Our target is a YlxR domain-containing protein from Intrasporangiaceae: MADRTGLRAEPSRTCVGCRGTDSWSALLRVVAVTDGDTRGSTPVHLRPDPRHQMPGRGAWLHPRTDCFELAVRRKAFGRALRLQAPVDVSAVAQHLGVQLA

Our starting binder is a nanobody of 124 residues: EVQLVESGGGLVQPGGSLRLSCAASGFNILDVDGIGWVRRAPGKGEELVARISPGLKFTSYADSVKGRFTISADISKNTAYLQMNSLRVEDTAVYYCARLRIDVEAGGFAVDYWGQGTLVTVSS

Predicted starting complex, target first:
């Protein structure tokens, strides 16, 4: 719902990579997919949510390889998603066209 | 005294292969945002064909070369490589090794040091 006004500007979100702000519609939402008890040594799998429809807490990312790699270097996904386990970024990398060497 | 020294260019027939090398000195390739290969062909602009972030172990390729070119790095030799397979006439260009930095202000990967370039000619 355009929240009854139809004229309100879109919400802004901060990219976890570059720390810049942008309209949420310009950003890729990234969510953690948990399959029950994944704390500890089991990695938490991150998934791209390009339609902003998956439930749960999201991290926001410019859909560009530079911002993605900054976020990985800074360990920003785990921090933004409040995760205490290592994260697996491979699905997000694949979505952005980044390959693992 | 940063240096990037390319080697491995030359003349090859279509369908052939070449391996380019980029020996870095004056810095550790683990400490940069990336090492890449940029090509310039006559009448065309610059194209970043392949990039590796050796510390993160990520690679990225232009669509024009995906599946044919492979970038890699040997950390112990401080060297990046570009394996070019299934070469085509349109791959003819001067290939430059480039040290890359992420430009947070402008966005994207920017070249902060260029190699001298090595010519690759693909001709039947």
């Amino acid at each position: 719902m355009a929240d009854r006004t139809g004229l309100r500007a879109e919400p802004s979100r901060t990219c976890v990579g570059c720390r810049g702000t942008d309209s949420w519609s310009a950003l890729l939402r990234v969510v953690a997919v948990t399959d029950g008890d994944t704390r500890g040594s089991t990695p938490v799998h991150l998934r791209p949510d390009p339609r902003h429809q998956m439930p749960g807490r999201g991290a926001w990312l410019h859909p560009r390889t530079d911002c993605f790699e900054l976020a990985v270097r800074r360990k920003a996904f785990g921090r933004a998603l409040r995760l205490q386990a290592p994260v697996d970024v491979s699905a997000v990398a694949q979505h952005l066209g980044v390959q693992l060497a | 005294e940063v240096q990037l020294v390319e080697s491995g260019g030359g003349l090859v027939q279509p369908g052939g292969s070449l391996r380019l090398s980029c020996a870095a000195s004056g810095f550790n390739i683990l400490d940069v945002d990336g090492i890449g290969w940029v090509r310039r062909a006559p009448g065309k602009g610059e194209e970043l064909v392949a990039r590796i972030s050796p510390g993160l172990k990520f690679t990225s390729y232009a669509d024009s070369v995906k599946g044919r070119f492979t970038i890699s790095a040997d950390i112990s030799k401080n060297t990046a490589y570009l394996q070019m397979n299934s070469l085509r006439v349109e791959d003819t260009a001067v290939y430059y090794c480039a040290r890359l930095r992420i430009d947070v202000e402008a966005g994207g990967f920017a070249v902060d040091y260029w190699g001298q370039g090595t010519l690759v000619t693909v001709s039947s």

The site centres on a target helix carrying T65, D66, F68, E69, L70, V72 and R73. Nearby lie the target's C18, D22, H62 and R64, and its tail, G97 to A101. The starting nanobody brings all three CDR loops to the helix, and CDR2 also runs along the tail. We number each chain sequentially, without an antibody numbering scheme. Every structure here is computed, and every outcome is inferred from those structures, with nothing measured. Each mutant is made from, and compared with, the best design so far, which we call the incumbent.

We begin in CDR2. Think of K57->V with T59->Q as a large downgrade to predicted binding. In the incumbent, K57 and T59 make backbone-to-backbone hydrogen bonds with the target's A101 and Q99, respectively, and T59 also rests against A101. The mutant cannot be placed on the target with confidence. Side chains may help hold this backbone pairing in shape, but we cannot tell which edit does the damage. We keep the starting design.

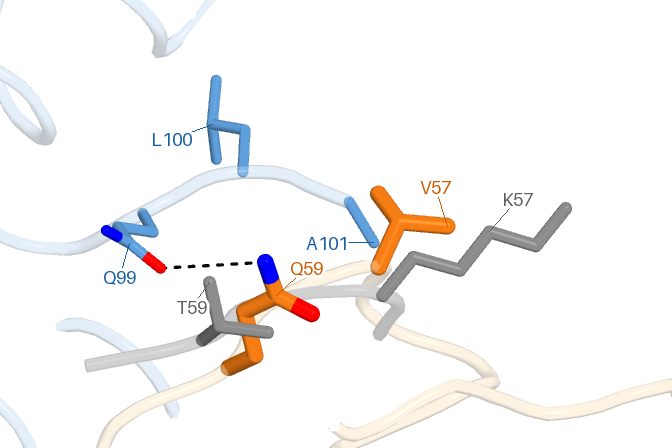
K57->V and T59->Q are shown by the target's Q99, L100 and A101, with old side chains gray, new ones orange and target residues blue. Each close-up shows one of several predicted models, with close polar atoms joined by dashes; the text follows the consensus of the predictions, so the two can differ.

The F109->R mutation, in CDR3, boosts predicted affinity for the target. Phenylalanine simply leans on the target's D66. Arginine keeps that contact, lies against the target's T65, hydrogen-bonds to its side chain and backbone, and forms a salt bridge with E69. A long, positive side chain seems better suited to this polar, acidic face than an aromatic ring. This mutant becomes the incumbent.

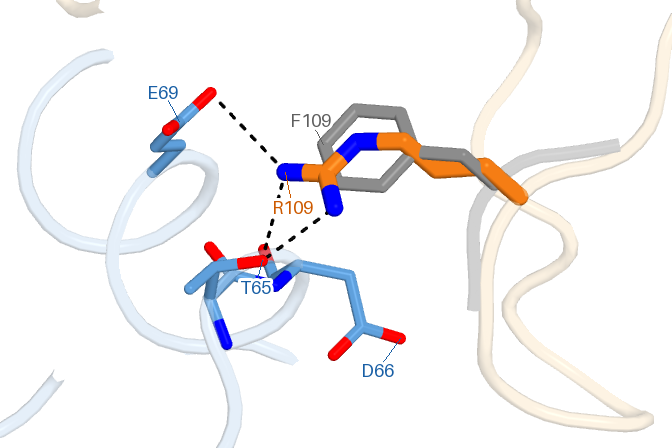
F109->R is shown with the target's T65, D66 and E69.

Swapping in V104->I and G107->R, both in CDR3, is expected to leave the nanobody about as good a binder. V104 only grazes the target's C18 and L70, while isoleucine settles against L70. G107 skims the target's R64 and D66, while arginine lies against R64, bringing two positive charges together. Added contact and repulsion may cancel. We carry neither edit forward.

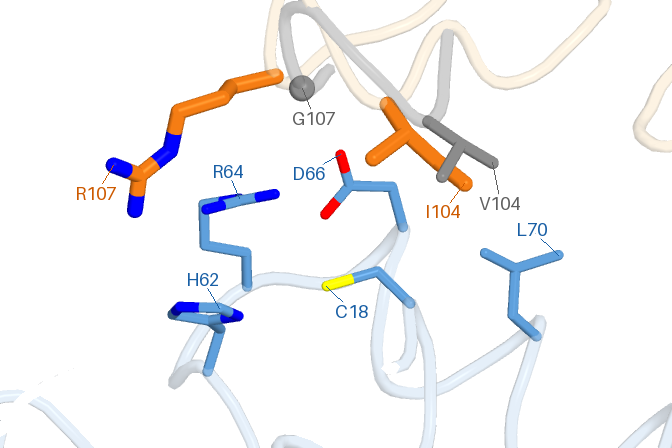
V104->I and G107->R appear among the target's C18, H62, R64, D66 and L70.

For the G108->D variant, predicted binding deteriorates sharply. This CDR3 glycine hydrogen-bonds through its backbone to the target's D66, and with aspartate there, no reliable complex emerges. We may be pushing one acid against another, or losing a backbone shape that glycine adopts easily. The glycine stays.

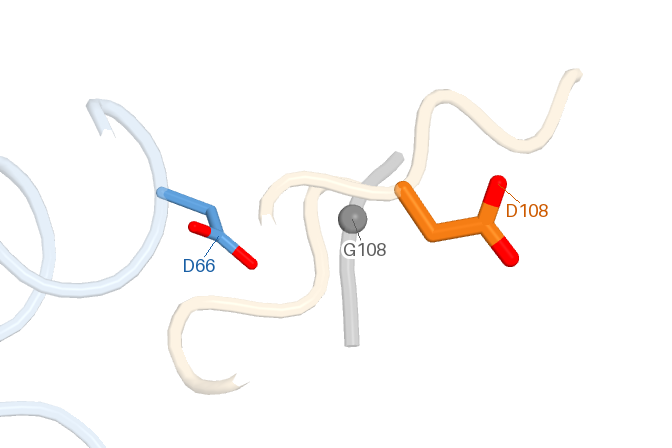
G108->D is laid onto the incumbent's pose beside the target's D66.

The R51->S variant is predicted to bind far less strongly. In the incumbent's CDR2, R51 makes a salt bridge with the target's E69 and a hydrogen bond to T65. Serine is short and uncharged, so it probably cannot replace either, and the nanobody's position becomes uncertain. We keep the arginine.

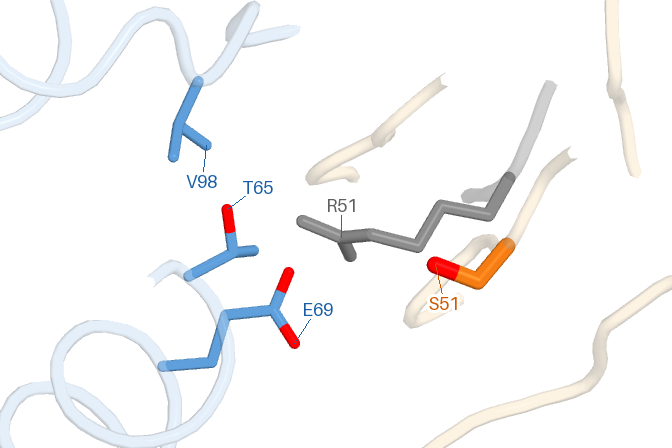
R51->S is shown with the target's T65, E69 and V98.

Think of F58->L with V104->I as a major downgrade to modelled binding. The binder's F58 sits between helix and tail, touching the target's F68, E69, V72, V98 and L100, while V104 brushes the target's C18 and L70. The mutant gives no trustworthy arrangement to inspect. Shrinking the ring could loosen that hydrophobic packing, but the two edits come together, so we cannot blame either alone. The incumbent stands.

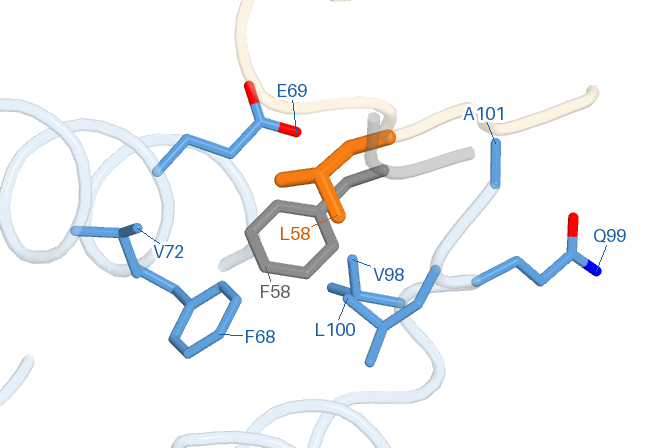
F58->L appears with the target's F68, E69, V72 and V98 to A101.

The S53->E and T59->R mutations together severely compromise predicted affinity. In CDR2, S53 hydrogen-bonds to the target's E69, and T59 pairs with the backbone of the target's Q99 and touches A101. With both replaced, the docking is unreliable. Glutamate might repel E69, and arginine might disturb the pairing along the tail. We drop both.

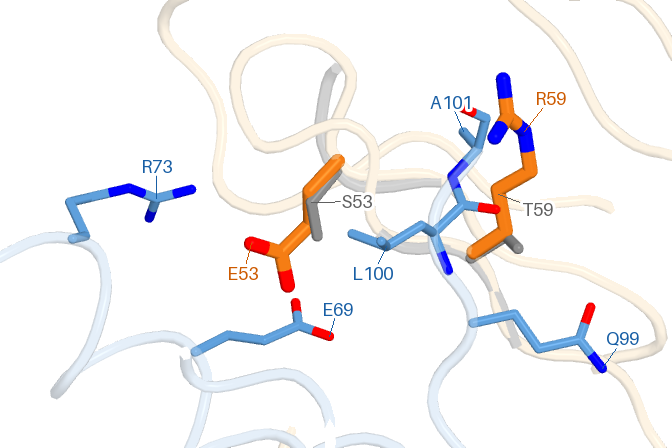
S53->E and T59->R are laid onto the incumbent's pose near the target's E69, R73 and Q99 to A101.

Swapping in D33->N is expected to leave the nanobody a much weaker binder. D33, in CDR1, forms a salt bridge with the target's R73. Asparagine is nearly the same size but neutral, and the mutant has no convincing placement. That suggests the negative charge itself matters, and the aspartate stays.

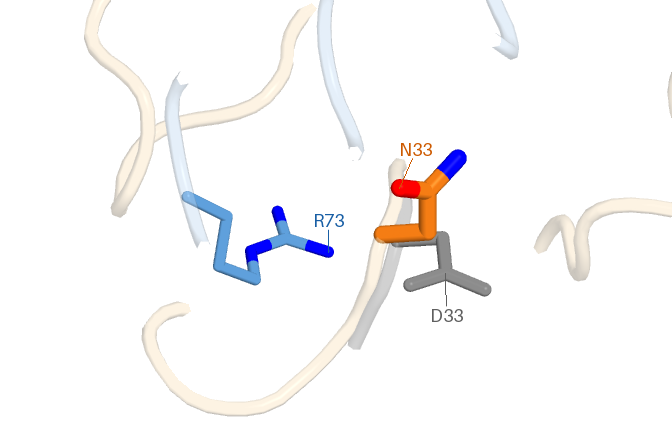
D33->N is laid onto the incumbent's pose next to the target's R73.

For the variant with G55->D and F58->L, predicted binding improves. G55 has no steady partner, whereas aspartate adds a salt bridge to the target's R73. Leucine keeps the target's E69, V98 and L100 but gives up F68 and V72. Elsewhere, the binder's L56 picks up V72, D33 gains a backbone hydrogen bond to R73, and T59 gains a hydrogen bond to the backbone of the target's Q99. The binder's R51 and R109 each lose a hydrogen bond to the target's T65.

We have now seen F58->L in both a loss and a gain. The new salt bridge plausibly makes the difference, though neither edit is tested alone. Both go into the new incumbent.

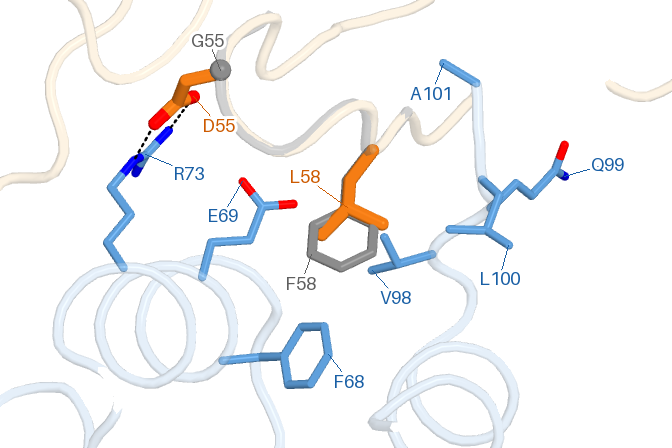
G55->D and F58->L are shown with the target's F68, E69, R73 and V98 to A101.

The variant with V32->A and D55->E is predicted to bind much less strongly. V32, in CDR1, only brushes the target's R73, while D55 forms a salt bridge with it. Glutamate preserves the charge, yet the complex becomes doubtful. Its extra length may fit poorly, or alanine may leave CDR1 less well supported; the contacts do not settle it. We keep neither.

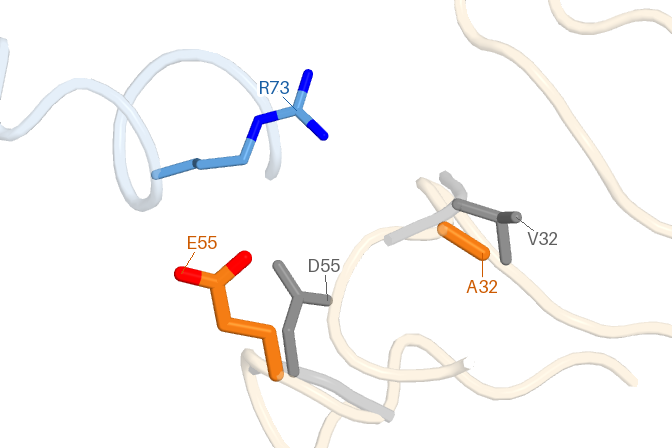
V32->A and D55->E appear beside the target's R73.

Think of D33->N with D55->P as a steep downgrade to computed binding. Both aspartates pair with the target's R73, and without them we get no dependable fit. Losing the charges is a likely cause, as the earlier D33->N mutant suggests, and proline may also distort CDR2. The incumbent is unchanged.

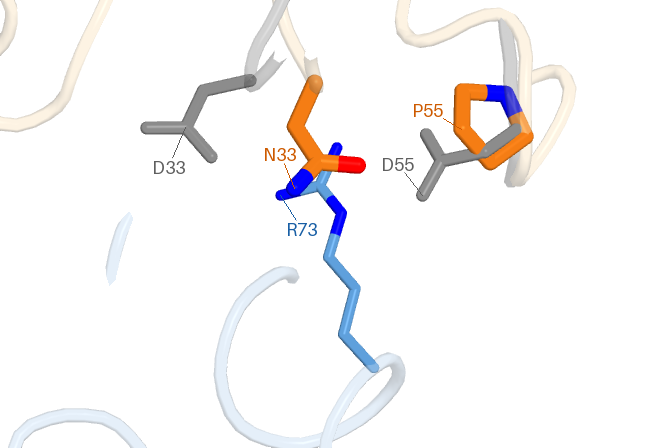
D33->N and D55->P are laid onto the incumbent's pose by the target's R73.

The L56->T mutation badly compromises predicted affinity. This CDR2 leucine lies across the target's E69, V72 and R73, and threonine reaches only R73. The binder's L58 takes up V72, but T59 loses its packing against the target's A101. A shorter, more polar side chain apparently covers this stretch of helix poorly. The leucine stays.

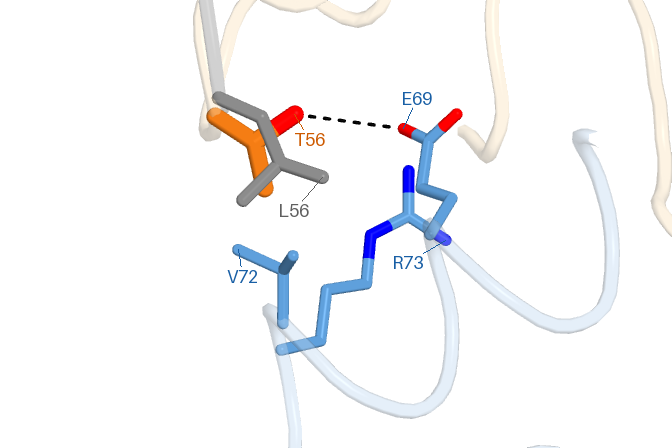
L56->T is shown with the target's E69, V72 and R73.

Swapping in R51->Q is predicted to make the nanobody a far weaker binder. The edit removes a salt bridge to the target's E69, and the binding mode can no longer be trusted. Glutamine is longer than serine and can donate hydrogen bonds, yet it also fails, so this position probably needs arginine's charge, its reach, or both. We keep R51.

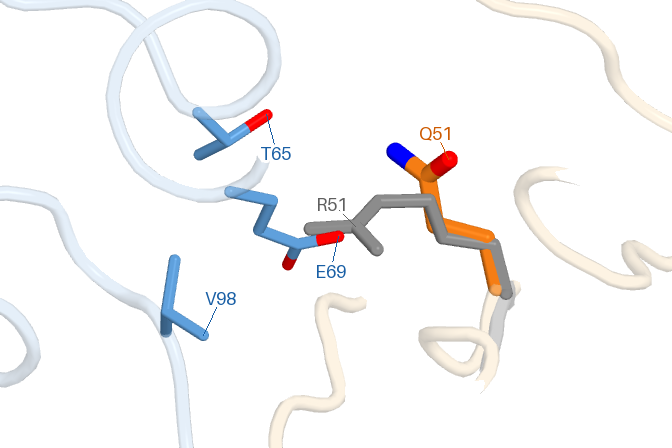
R51->Q is laid onto the incumbent's pose with the target's T65, E69 and V98.

For the variant with G34->S and G107->R, modelled binding improves. Position 34, in CDR1, has no steady contact with the target before or after. Where G107 skims the target's R64 and D66, arginine again lies against R64 despite their like charges, but now it also forms a salt bridge with the target's D22.

That bridge is missing from the earlier, neutral pairing with V104->I, so it may explain the gain. Serine could help indirectly by shaping the loops, and the incumbent has changed since then too, so we cannot assign the credit. Both edits go forward.

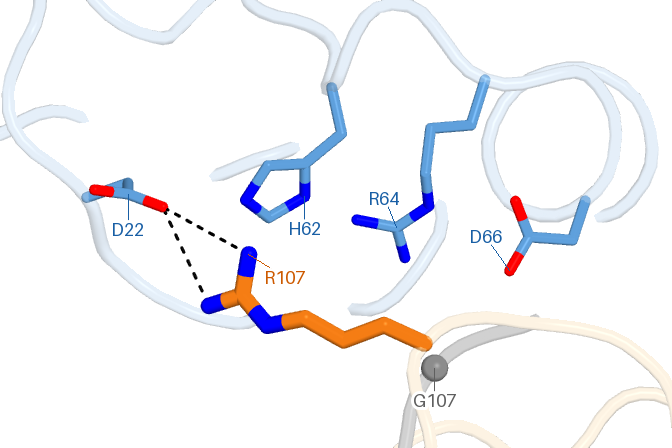
G107->R appears among the target's D22, H62, R64 and D66.

The variant with R107->G and R109->F is expected to bind less strongly. Both edits restore starting residues. Glycine gives up the bridge to the target's D22 and only grazes R64 and D66. Phenylalanine keeps the target's D66 but loses T65 and E69, and the binder's V104 slips off the target's C18. This supports the value of the arginines as a pair, and we keep them.

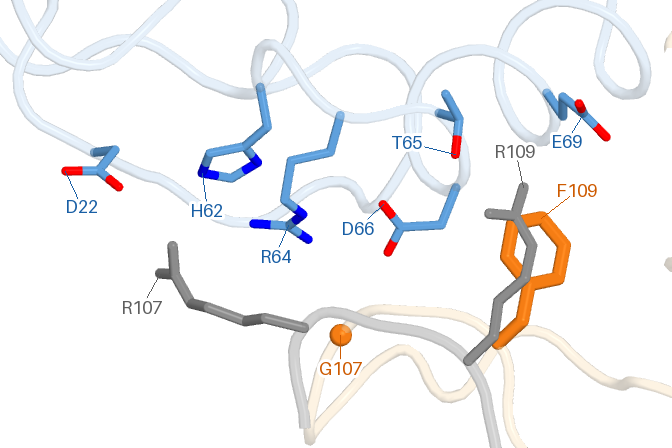
R107->G and R109->F are shown with the target's D22, R64, T65, D66 and E69.

Think of L56->I with K57->H as roughly neutral for predicted binding. Isoleucine covers the target's E69, V72 and R73 as leucine does, and histidine keeps the backbone hydrogen bond with the target's A101. Isoleucine branches like threonine, so the earlier loss at binder position 56 more likely reflects size or polarity than branching. The incumbent stays.

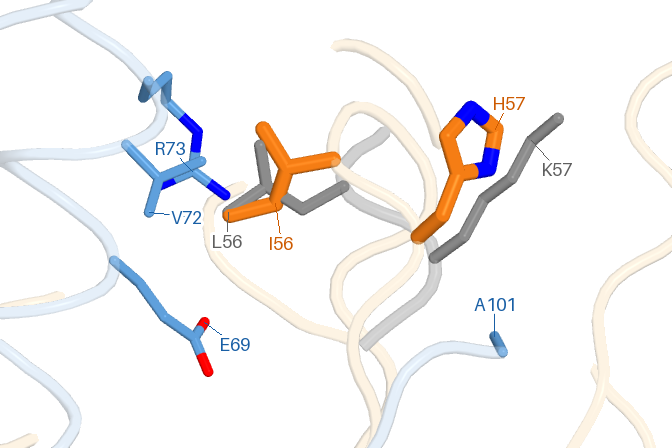
L56->I and K57->H appear with the target's E69, V72, R73 and A101.

Our best design overall, then, carries G34->S, G55->D, F58->L, G107->R and F109->R. It is predicted to bind far better than the start, with a confidently modelled interface, and here is its sequence: EVQLVESGGGLVQPGGSLRLSCAASGFNILDVDSIGWVRRAPGKGEELVARISPDLKLTSYADSVKGRFTISADISKNTAYLQMNSLRVEDTAVYYCARLRIDVEARGRAVDYWGQGTLVTVSS

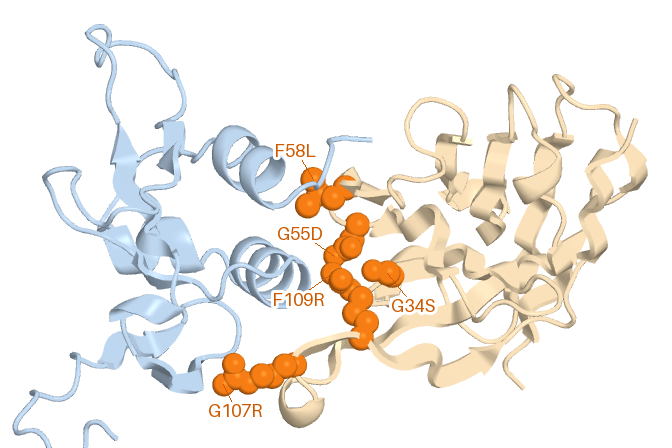
The whole final complex shows the target in pale blue and the binder in pale orange, with side chains that differ from the start as orange spheres.

So what does this target want? The predictions favor matching the charges along its helix. The target's R73 takes aspartates at binder positions 33 and 55, and its E69 takes arginines at 51 and 109, along with a hydrogen bond from the binder's small S53. At the edge, the binder's R107 reaches the target's D22, a gain seen only alongside S34.

They also favor hydrophobic cover: leucine or isoleucine at binder position 56, a nonpolar residue at 58 between helix and tail, and I102 against the target's D66 and L70. Binder positions 57 and 59 pair with the tail's backbone, while the framework's Y61 rests on the target's Q99. Histidine appears acceptable at 57, but threonine is the safer choice at 59, although it is only ever replaced alongside another edit.

What the predictions disfavor in the binder is neutralizing D33 or R51, putting a small polar residue at 56, or replacing G108 with an acid beside the target's D66. Whether any of these designs really binds remains a question for experiment.